Biochemist: The target is acyl carrier protein from Clostridia: MMLTEIRTRIAQQLNIPVDNITADSKLVDDLKADSLDIVELVTSLEEEYNIEISDEDIKNIRTVGDVVRFIESK

The starting antibody Fv, numbered sequentially along each chain, is: VH: QVQLVQSGAEVKKPGASVKVSCKAFGYTFTRDTIHWVRQAPGQGLEWVGWIKPLKGRTNYAQKFQGRVTMTRDTSISTAYMELSRLRSDDTAVYYCAREHGFMIRLDIWGQGTMVTVSS VL: DIQMTQSPSSVSASVGDRVTIACRASESIDHFLNWYQQRPGKAPQLLIYAANKLYSGVPSRFSGSGSGTDFTLTINSLQPEDFATYYCQQVYSVRSTFGGGTKLEIK

Backbone model:
């Protein structure tokens, strides 16, 4: 399931327990990702799924669930 | 060509420390996590920990907490693993490996560094 | 930490055989399991990631299956170069662990 893949990647990237992450978790506000964390996450998604993530796309991605919905729309 | 090149073999006495280096070539060093994995003679693989080079974040296997320190120097694309208070059962080949991709995998491994601890 | 148990610890087989190697996790790791091959005196090499995805350049006779706690690596039509030790690794937890290994010997 895509949500579990995204949760596990974020957990490892931010070094936090996967159980602390839900679809409603806000990347910045809840999980405390900074701009470098976001760049790293975006780059890994672009490579894995062979997609481009624009600055406009990033503005619309605030929660873990937003990431899942974005990837699934591709 | 993407590769990891490690420092040479070391012989140490119990109680000493060892610092193994792992130099990355052919990719952006700060984008991929470096794992350290060891293998005692005739034994299996044992995960030691990882370092994320961009910010220097680390995570260590419970067994090594308090004895291992992982660092990096991004200016020369090099990761380091230092293991202290060595004992004979730390004798092993120590590998560095690159974690690449969203679905995490260790796709590139260094050649290994033999560390021998003998009295 | 999540314990990974491999079985068998060793297996003897002939060229052309189908060989299956098992890996069991002490708790669910979903599909976050990798398989590695290690030939004597060499560093491990990645074969399979995400339980069933074949790494680039790995022969199609290798396949992986499973999810949750029970996983298998299958080698169809064993070749002489497949003599090696095979390891599974969970990457679900931020603290990874390896299985104990399975040594494949050619009869």
């Amino acid at each position: 399931m895509m949500l579990t893949e995204i949760r596990t990647r974020i957990a490892q990237q931010l070094n936090i327990p996967v159980d602390n992450i839900t679809a409603d978790s806000k990347l910045v506000d809840d999980l405390k990702a900074d701009s470098l964390d976001i760049v790293e996450l975006v780059t890994s998604l672009e490579e894995e799924y062979n997609i481009e993530i624009s600055d406009e796309d990033i503005k619309n991605i605030r929660t873990v669930g937003d990431v899942v919905r974005f990837i699934e729309s591709k | 060509q993407v590769q990891l090149v490690q420092s040479g073999a070391e012989v140490k006495k119990p109680g000493a420390s060892v610092k193994v280096s792992c130099k990355a070539f052919g990719y952006t060093f700060t984008r991929d996590t470096i794992h350290w994995v060891r293998q005692a003679p005739g034994q299996g693989l044992e995960w030691v920990g990882w370092i994320k080079p961009l910010k220097g974040r680390t995570n260590y296997a419970q067994k090594f907490q308090g004895r291992v320190t992982m660092t990096r120097d991004t200016s020369i694309s090099t990761a380091y693993m230092e293991l202290s208070r060595l004992r004979s059962d730390d004798t092993a080949v120590y590998y560095c490996a690159r974690e690449h991709g969203f679905m995490i995998r260790l796709d590139i491994w260094g050649q290994g560094t033999m560390v021998t601890v003998s009295s | 930490d999540i314990q990974m148990t491999q079985s068998p610890s060793s297996v003897s087989a002939s060229v052309g055989d189908r060989v299956t190697i098992a890996c069991r996790a002490s708790e669910s790791i979903d599909h976050f399991l990798n398989w590695y091959q290690q030939r004597p005196g060499k560093a491990p090499q990645l074969l399979i990631y995400a339980a069933n995805k074949l790494y680039s350049g790995v022969p199609s006779r290798f396949s992986g299956s499973g999810s949750g706690t029970d996983f298998t690596l299958t080698i169809n039509s064993l070749q002489p170069e497949d003599f090696a030790t095979y390891y599974c690794q969970q990457v679900y937890s931020v603290r990874s662990t390896f299985g104990g290994g399975t040594k494949l010997e050619i009869k």

Structural biologist: Every structure and outcome here is a computational prediction, not a laboratory measurement.

Biochemist: The first trial is VH K52T/M103Y. The lysine hydrogen-bonds to the target's Q12 backbone and rests on Q13, while the methionine lies against target E5. Is this deleterious to binding?

Structural biologist: No, it is predicted to be highly advantageous, and becomes the reference. The threonine only grazes target Q13, but the tyrosine spans E5 and E48. That broader coverage may help, although VH F102 and R105 lose their polar links to target E48, and neither mutation can be credited alone.

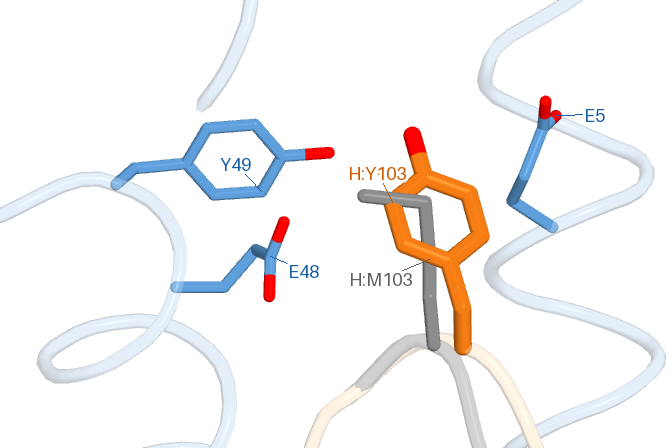
VH M103Y, with the old side chain gray, the new one orange, and target E5, E48 and Y49 blue. Each close-up shows one of several predicted models, with close polar atoms joined by dashes; the text goes by what most predictions agree on, which may be fewer bonds.

Biochemist: Is VH T52N likely to hurt, given how lightly that threonine touches target Q13?

Structural biologist: Yes, the prediction is far worse. Asparagine grazes the same residue, so the contacts don't explain it.

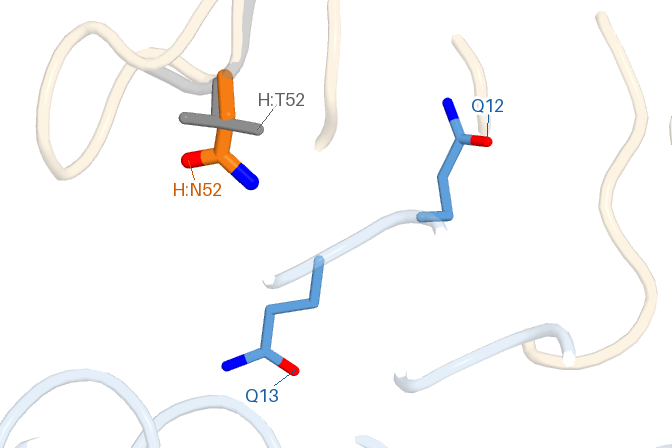
VH T52N beside target Q12 and Q13.

Biochemist: VH K55Y/H100R replaces a lysine salt-bridged to target D34 and D37 and a histidine brushing E47. Does it make a better binder?

Structural biologist: No, a worse one, as modelled. The pose shifts, with arginine pairing with target E47 and tyrosine lying on L36 and E40. Losing the charge pairing with the aspartates may outweigh those gains.

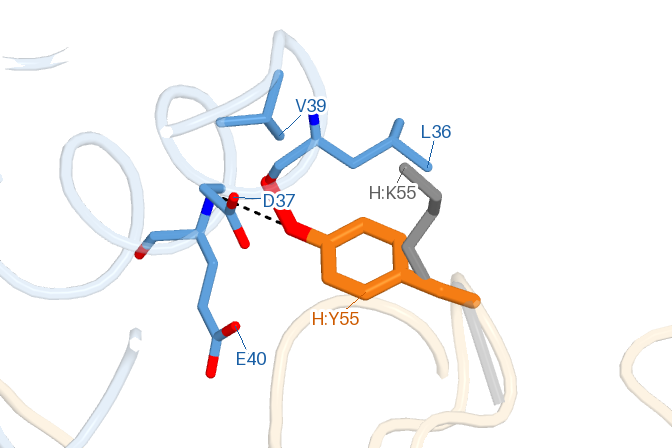
VH K55Y near target L36, D37, V39 and E40, with the old binder laid onto the new pose.

Biochemist: VH R105 now lacks a steady partner, while VL H31 hydrogen-bonds to target E5. Up, down or flat after VH R105Y with VL H31Y?

Structural biologist: Predicted binding is sharply down, and the complex cannot be placed reliably. Losing the histidine's hydrogen bond could matter, but this trial cannot separate the mutations.

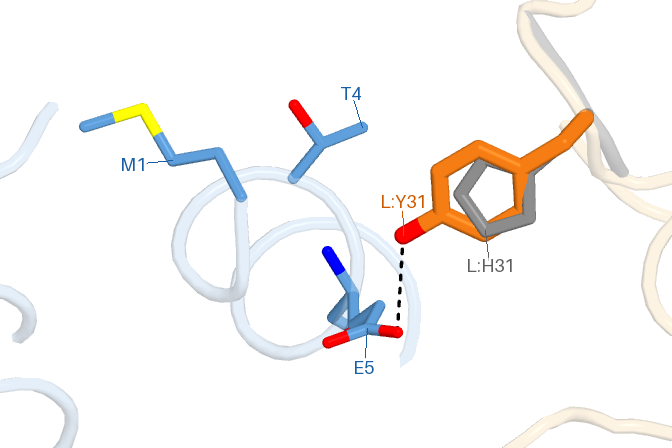
VL H31Y with target M1, T4 and E5.

Biochemist: In VL D30E/Y92F, the original aspartate skims target T4 and the tyrosine rests on V18. A stronger or weaker candidate?

Structural biologist: Much weaker, the prediction suggests. Glutamate packs against target T4 and phenylalanine keeps V18, so the contacts offer no clear cause.

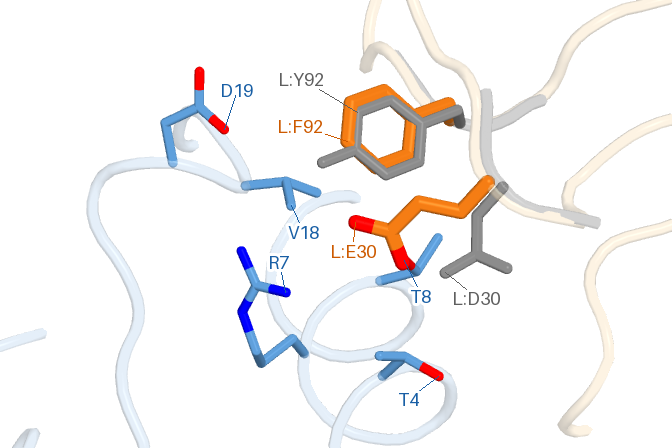
VL D30E/Y92F with target T4, R7, T8, V18 and D19.

Biochemist: VH L54 touches target L36. VH R57 salt-bridges target D37, bonds to the Q13 backbone and rests on L14. Does VH L54Y/R57I leave binding intact?

Structural biologist: No, it impairs predicted binding. Tyrosine retains target L36, but isoleucine merely leans on N15. It has neither charge nor a side-chain hydrogen-bond donor, which probably contributes.

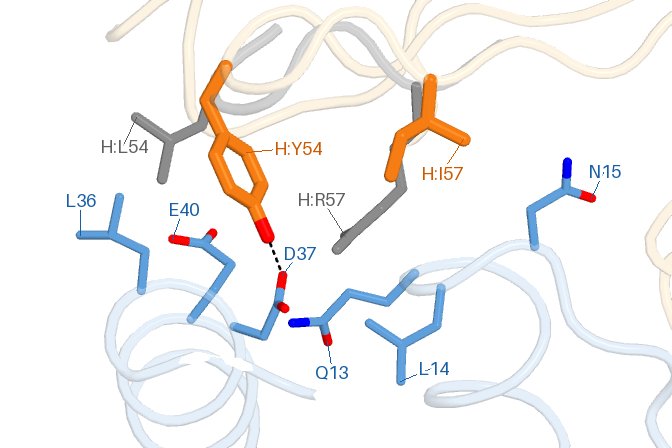
VH L54Y/R57I with target Q13, L14, N15, L36, D37 and E40.

Biochemist: VH T33R/L54R changes that same leucine and a threonine just reaching target Q12. Is it deleterious?

Structural biologist: Yes, computationally. VH R33 hydrogen-bonds to target Q12, and VH R54 pairs with target E40. However, VH W50 and E99 lose their hold on that glutamine, so the new bonds may come at the expense of better ones.

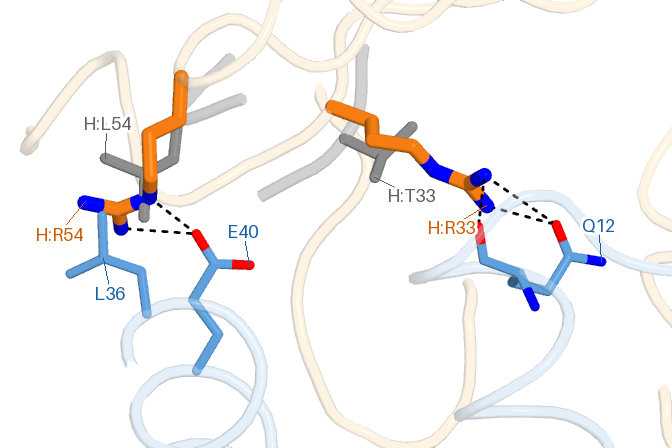
VH T33R/L54R with target Q12, L36 and E40.

Biochemist: VH R31 brushes target T43, and VH N59 hydrogen-bonds to target N15. Is VH R31H/N59T likely to hurt the interaction?

Structural biologist: Yes, it is predicted to hurt badly. No trustworthy pose emerges, so I can only suggest that threonine is too short to replace the asparagine's bond.

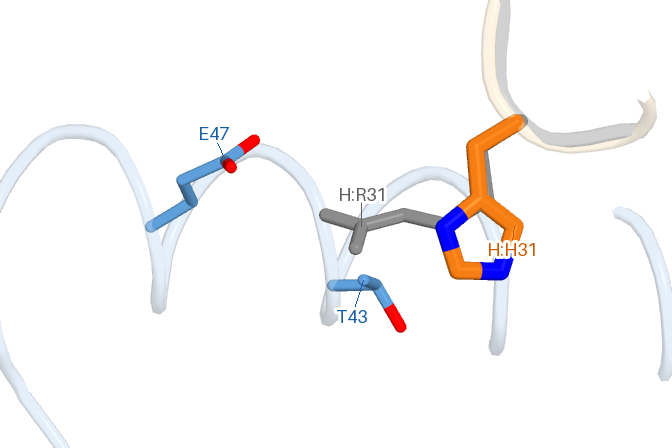
VH R31H near target T43 and E47, with the variant laid onto the reference pose.

Biochemist: Does VH T33I/G101I make a better binder? The threonine grazes target Q12, and the glycine grazes R9.

Structural biologist: No, a far worse one by prediction, with its placement uncertain. Branched isoleucines may crowd the interface, or the CDR-H3 loop may need glycine's flexibility.

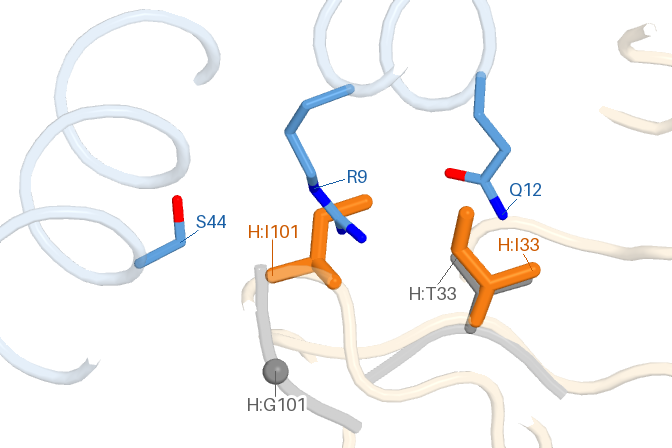
VH T33I/G101I near target R9, Q12 and S44, with the variant laid onto the reference pose.

Biochemist: VL Y92L replaces the ring lying on target V18. Up, down or flat?

Structural biologist: Down, in the model, although leucine still contacts that valine. The phenylalanine variant also lacks the hydroxyl, hinting that nonpolar contact alone is insufficient here.

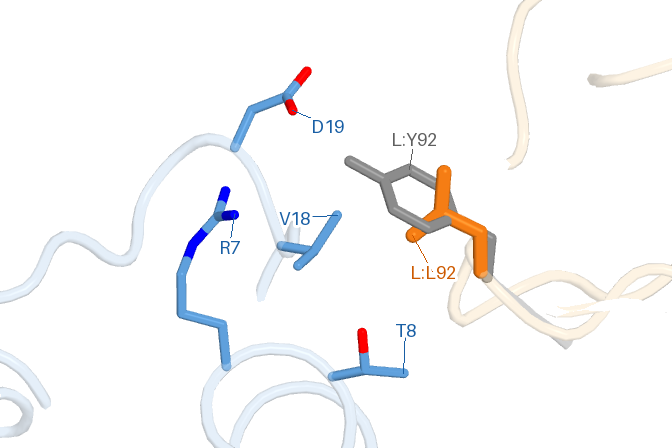
VL Y92L with target R7, T8, V18 and D19.

Biochemist: Would VH N59D, changing the amide bonded to target N15, be stronger or weaker?

Structural biologist: Much weaker, as computed. Aspartate stays in contact but loses the hydrogen bond. Its side chain cannot donate one, and its negative charge may also suit this acidic target poorly.

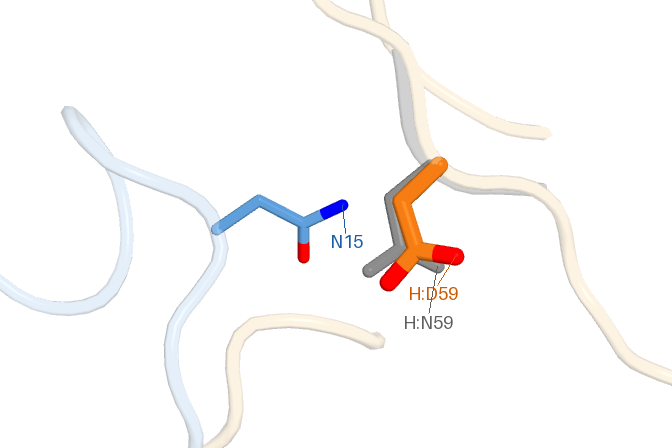
VH N59D beside target N15.

Biochemist: VH W50 lies across target Q12 and N15. Does VH W50R leave binding intact?

Structural biologist: No, predicted binding suffers severely, and no dependable pose remains. Arginine probably cannot reproduce the broad, flat surface that tryptophan offers those residues.

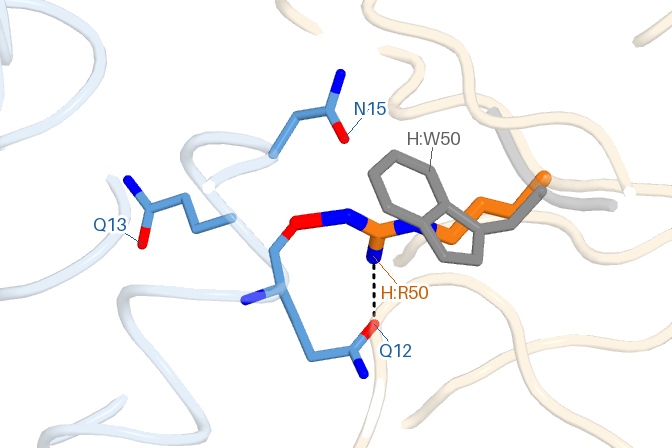
VH W50R with target Q12, Q13 and N15.

Biochemist: VH Y103 contacts target E5 and E48, while VL F32 covers target T4, E5 and T8. Is VH Y103R with VL F32A deleterious?

Structural biologist: No, it is modelled as advantageous, and both mutations enter the reference. Arginine salt-bridges both glutamates, alanine makes no lasting contact, and VH R105 regains target E48. Charge matching is a plausible reason, though removing the VL ring may also help.

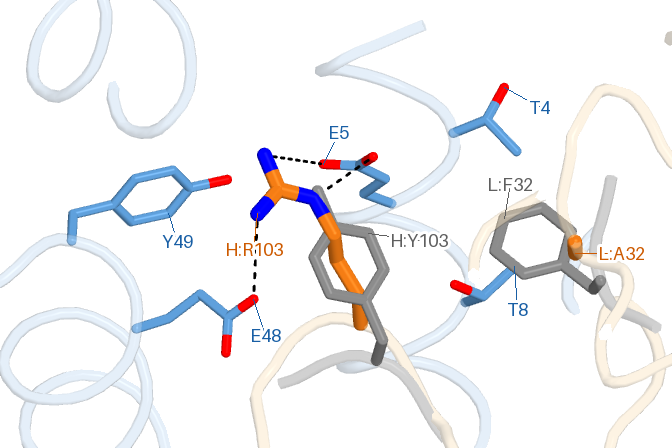
VH Y103R and VL F32A with target T4, E5, T8, E48 and Y49.

Biochemist: In this reference, VH T52 has no stable target contact. Is VH T52N likely to hurt here?

Structural biologist: Yes, the prediction is worse again. Asparagine skims target E40, while VL Y92 loses hydrogen bonds to target R7 and D19. The effect may be indirect, through loop shape or how the Fv sits.

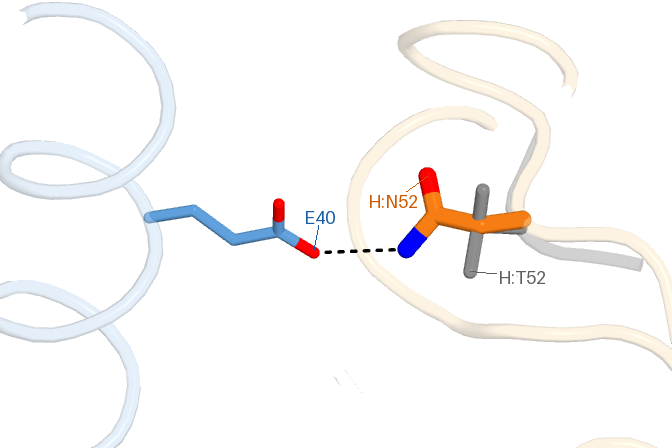
VH T52N beside target E40.

Biochemist: VH R31 now touches target T43 and salt-bridges E47, and VL D30 hydrogen-bonds to target T4. Does VH R31K with VL D30Y improve the binder?

Structural biologist: No, it is expected to bind worse. Lysine keeps the salt bridge without the packing, and tyrosine touches target T4 without the hydrogen bond. Either loss could be responsible.

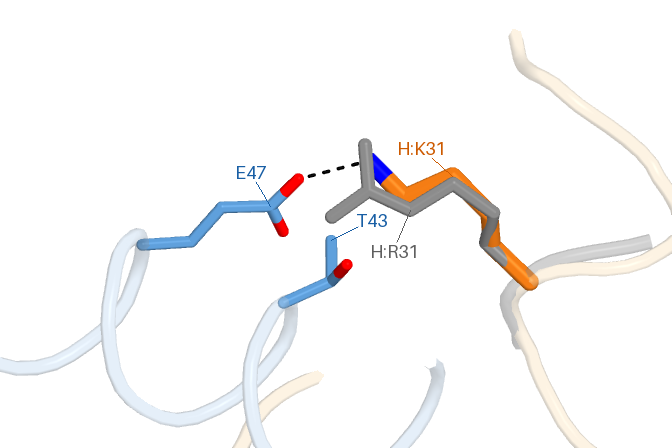
VH R31K with target T43 and E47.

Biochemist: VL Y55H alters a residue with no consistent target partner. Up, down or flat?

Structural biologist: About flat in the prediction, so the reference stays. Histidine finds no partner either, which likely explains the indifference.

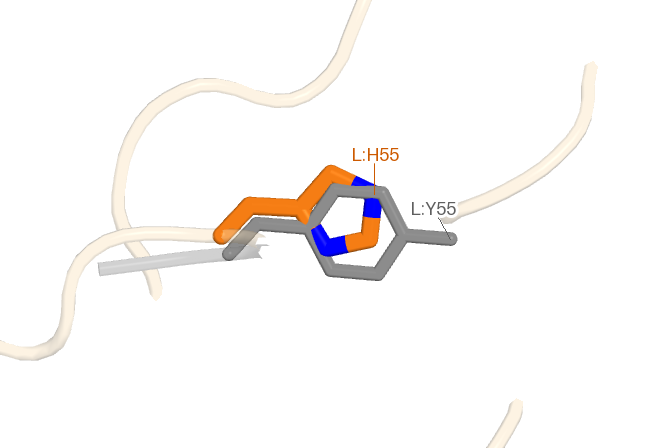
VL Y55H, with no target residue close enough to draw.

Biochemist: VH F102 nestles among target E5, I6, R9, L41, S44, L45 and E48. Is VH F102R a stronger or weaker candidate?

Structural biologist: Far weaker by prediction, with no reliable placement. The ring appears to fill a partly hydrophobic groove between helices, where burying a charge would be costly.

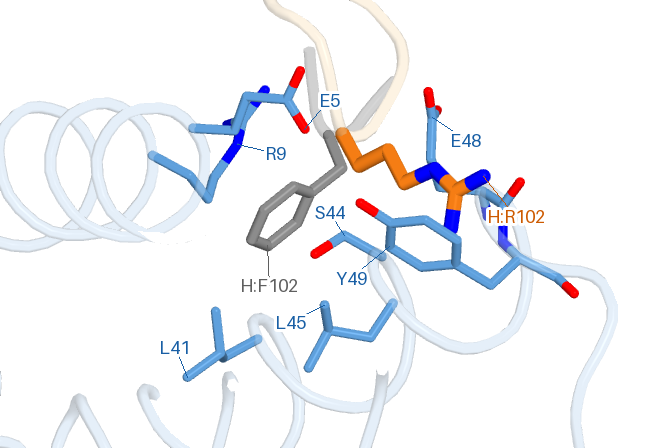
VH F102R near target E5, R9, L41, S44, L45, E48 and Y49, with the variant laid onto the reference pose.

Biochemist: Does VH R105Y alone leave binding intact? That arginine currently salt-bridges target E48.

Structural biologist: Yes, and predicted binding improves, making this the reference. Tyrosine has no steady target contact, but VH R103 now packs against target E48, and the VH F102 backbone switches its hydrogen bond from target E48 to R9. The loop may settle better. The earlier loss with this mutation could therefore reflect VL H31Y or the different background.

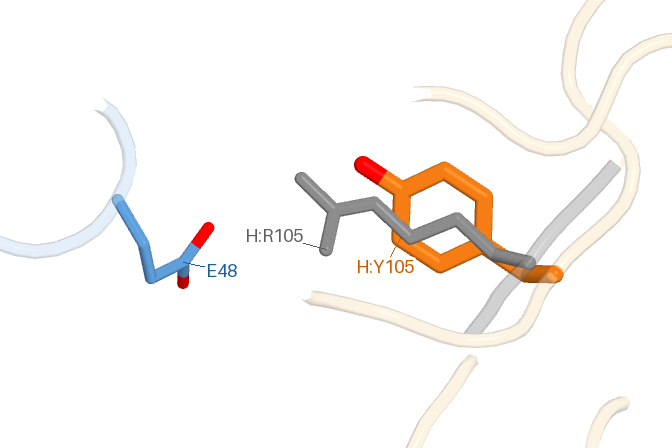
VH R105Y beside target E48.

Biochemist: Which design ranks best overall?

Structural biologist: That one, carrying VH K52T/M103R/R105Y and VL F32A. It is predicted to be far better than the start, with a confidently modelled interface: VH: QVQLVQSGAEVKKPGASVKVSCKAFGYTFTRDTIHWVRQAPGQGLEWVGWITPLKGRTNYAQKFQGRVTMTRDTSISTAYMELSRLRSDDTAVYYCAREHGFRIYLDIWGQGTMVTVSS VL: DIQMTQSPSSVSASVGDRVTIACRASESIDHALNWYQQRPGKAPQLLIYAANKLYSGVPSRFSGSGSGTDFTLTINSLQPEDFATYYCQQVYSVRSTFGGGTKLEIK

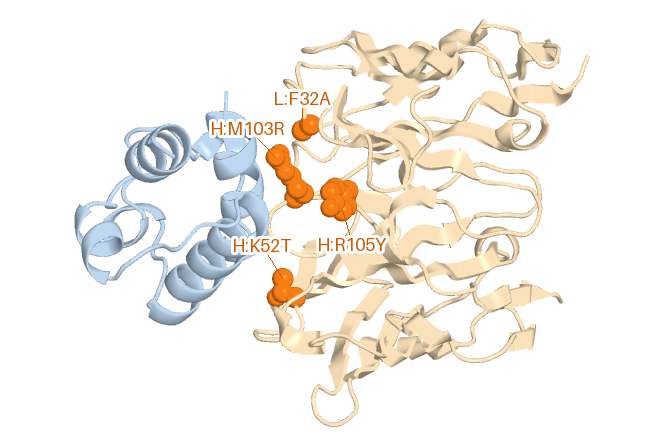
The final complex, with the target pale blue, the binder pale orange and side chains that differ from the start as orange spheres.

Biochemist: So what does this target want from a binder?

Structural biologist: The predictions favor an aromatic anchor at VH 102, against target I6 and L45, with positive charges at specific acidic sites. VH R103 meets target E5 and E48, VH K55 and R57 cover the target's D34 and D37 patch, and VH R31 meets target E47.

Around target Q12 and N15, they favor the broad ring of VH W50 and the neutral amide of VH N59, with threonine over asparagine at VH 52. Tyrosine suits VL 92, where it packs against target V18 and hydrogen-bonds to R7 and D19. VL D30 and H31 supply hydrogen bonds to target T4 and E5, though both are varied only alongside other mutations.

They disfavor arginine in place of VH W50 or F102, an acid at VH 59 and, less certainly, extra bulk at VH 33 or 101. Nor is every salt bridge worth keeping: in the final background, the predictions prefer tyrosine at VH 105 to an arginine paired with the target.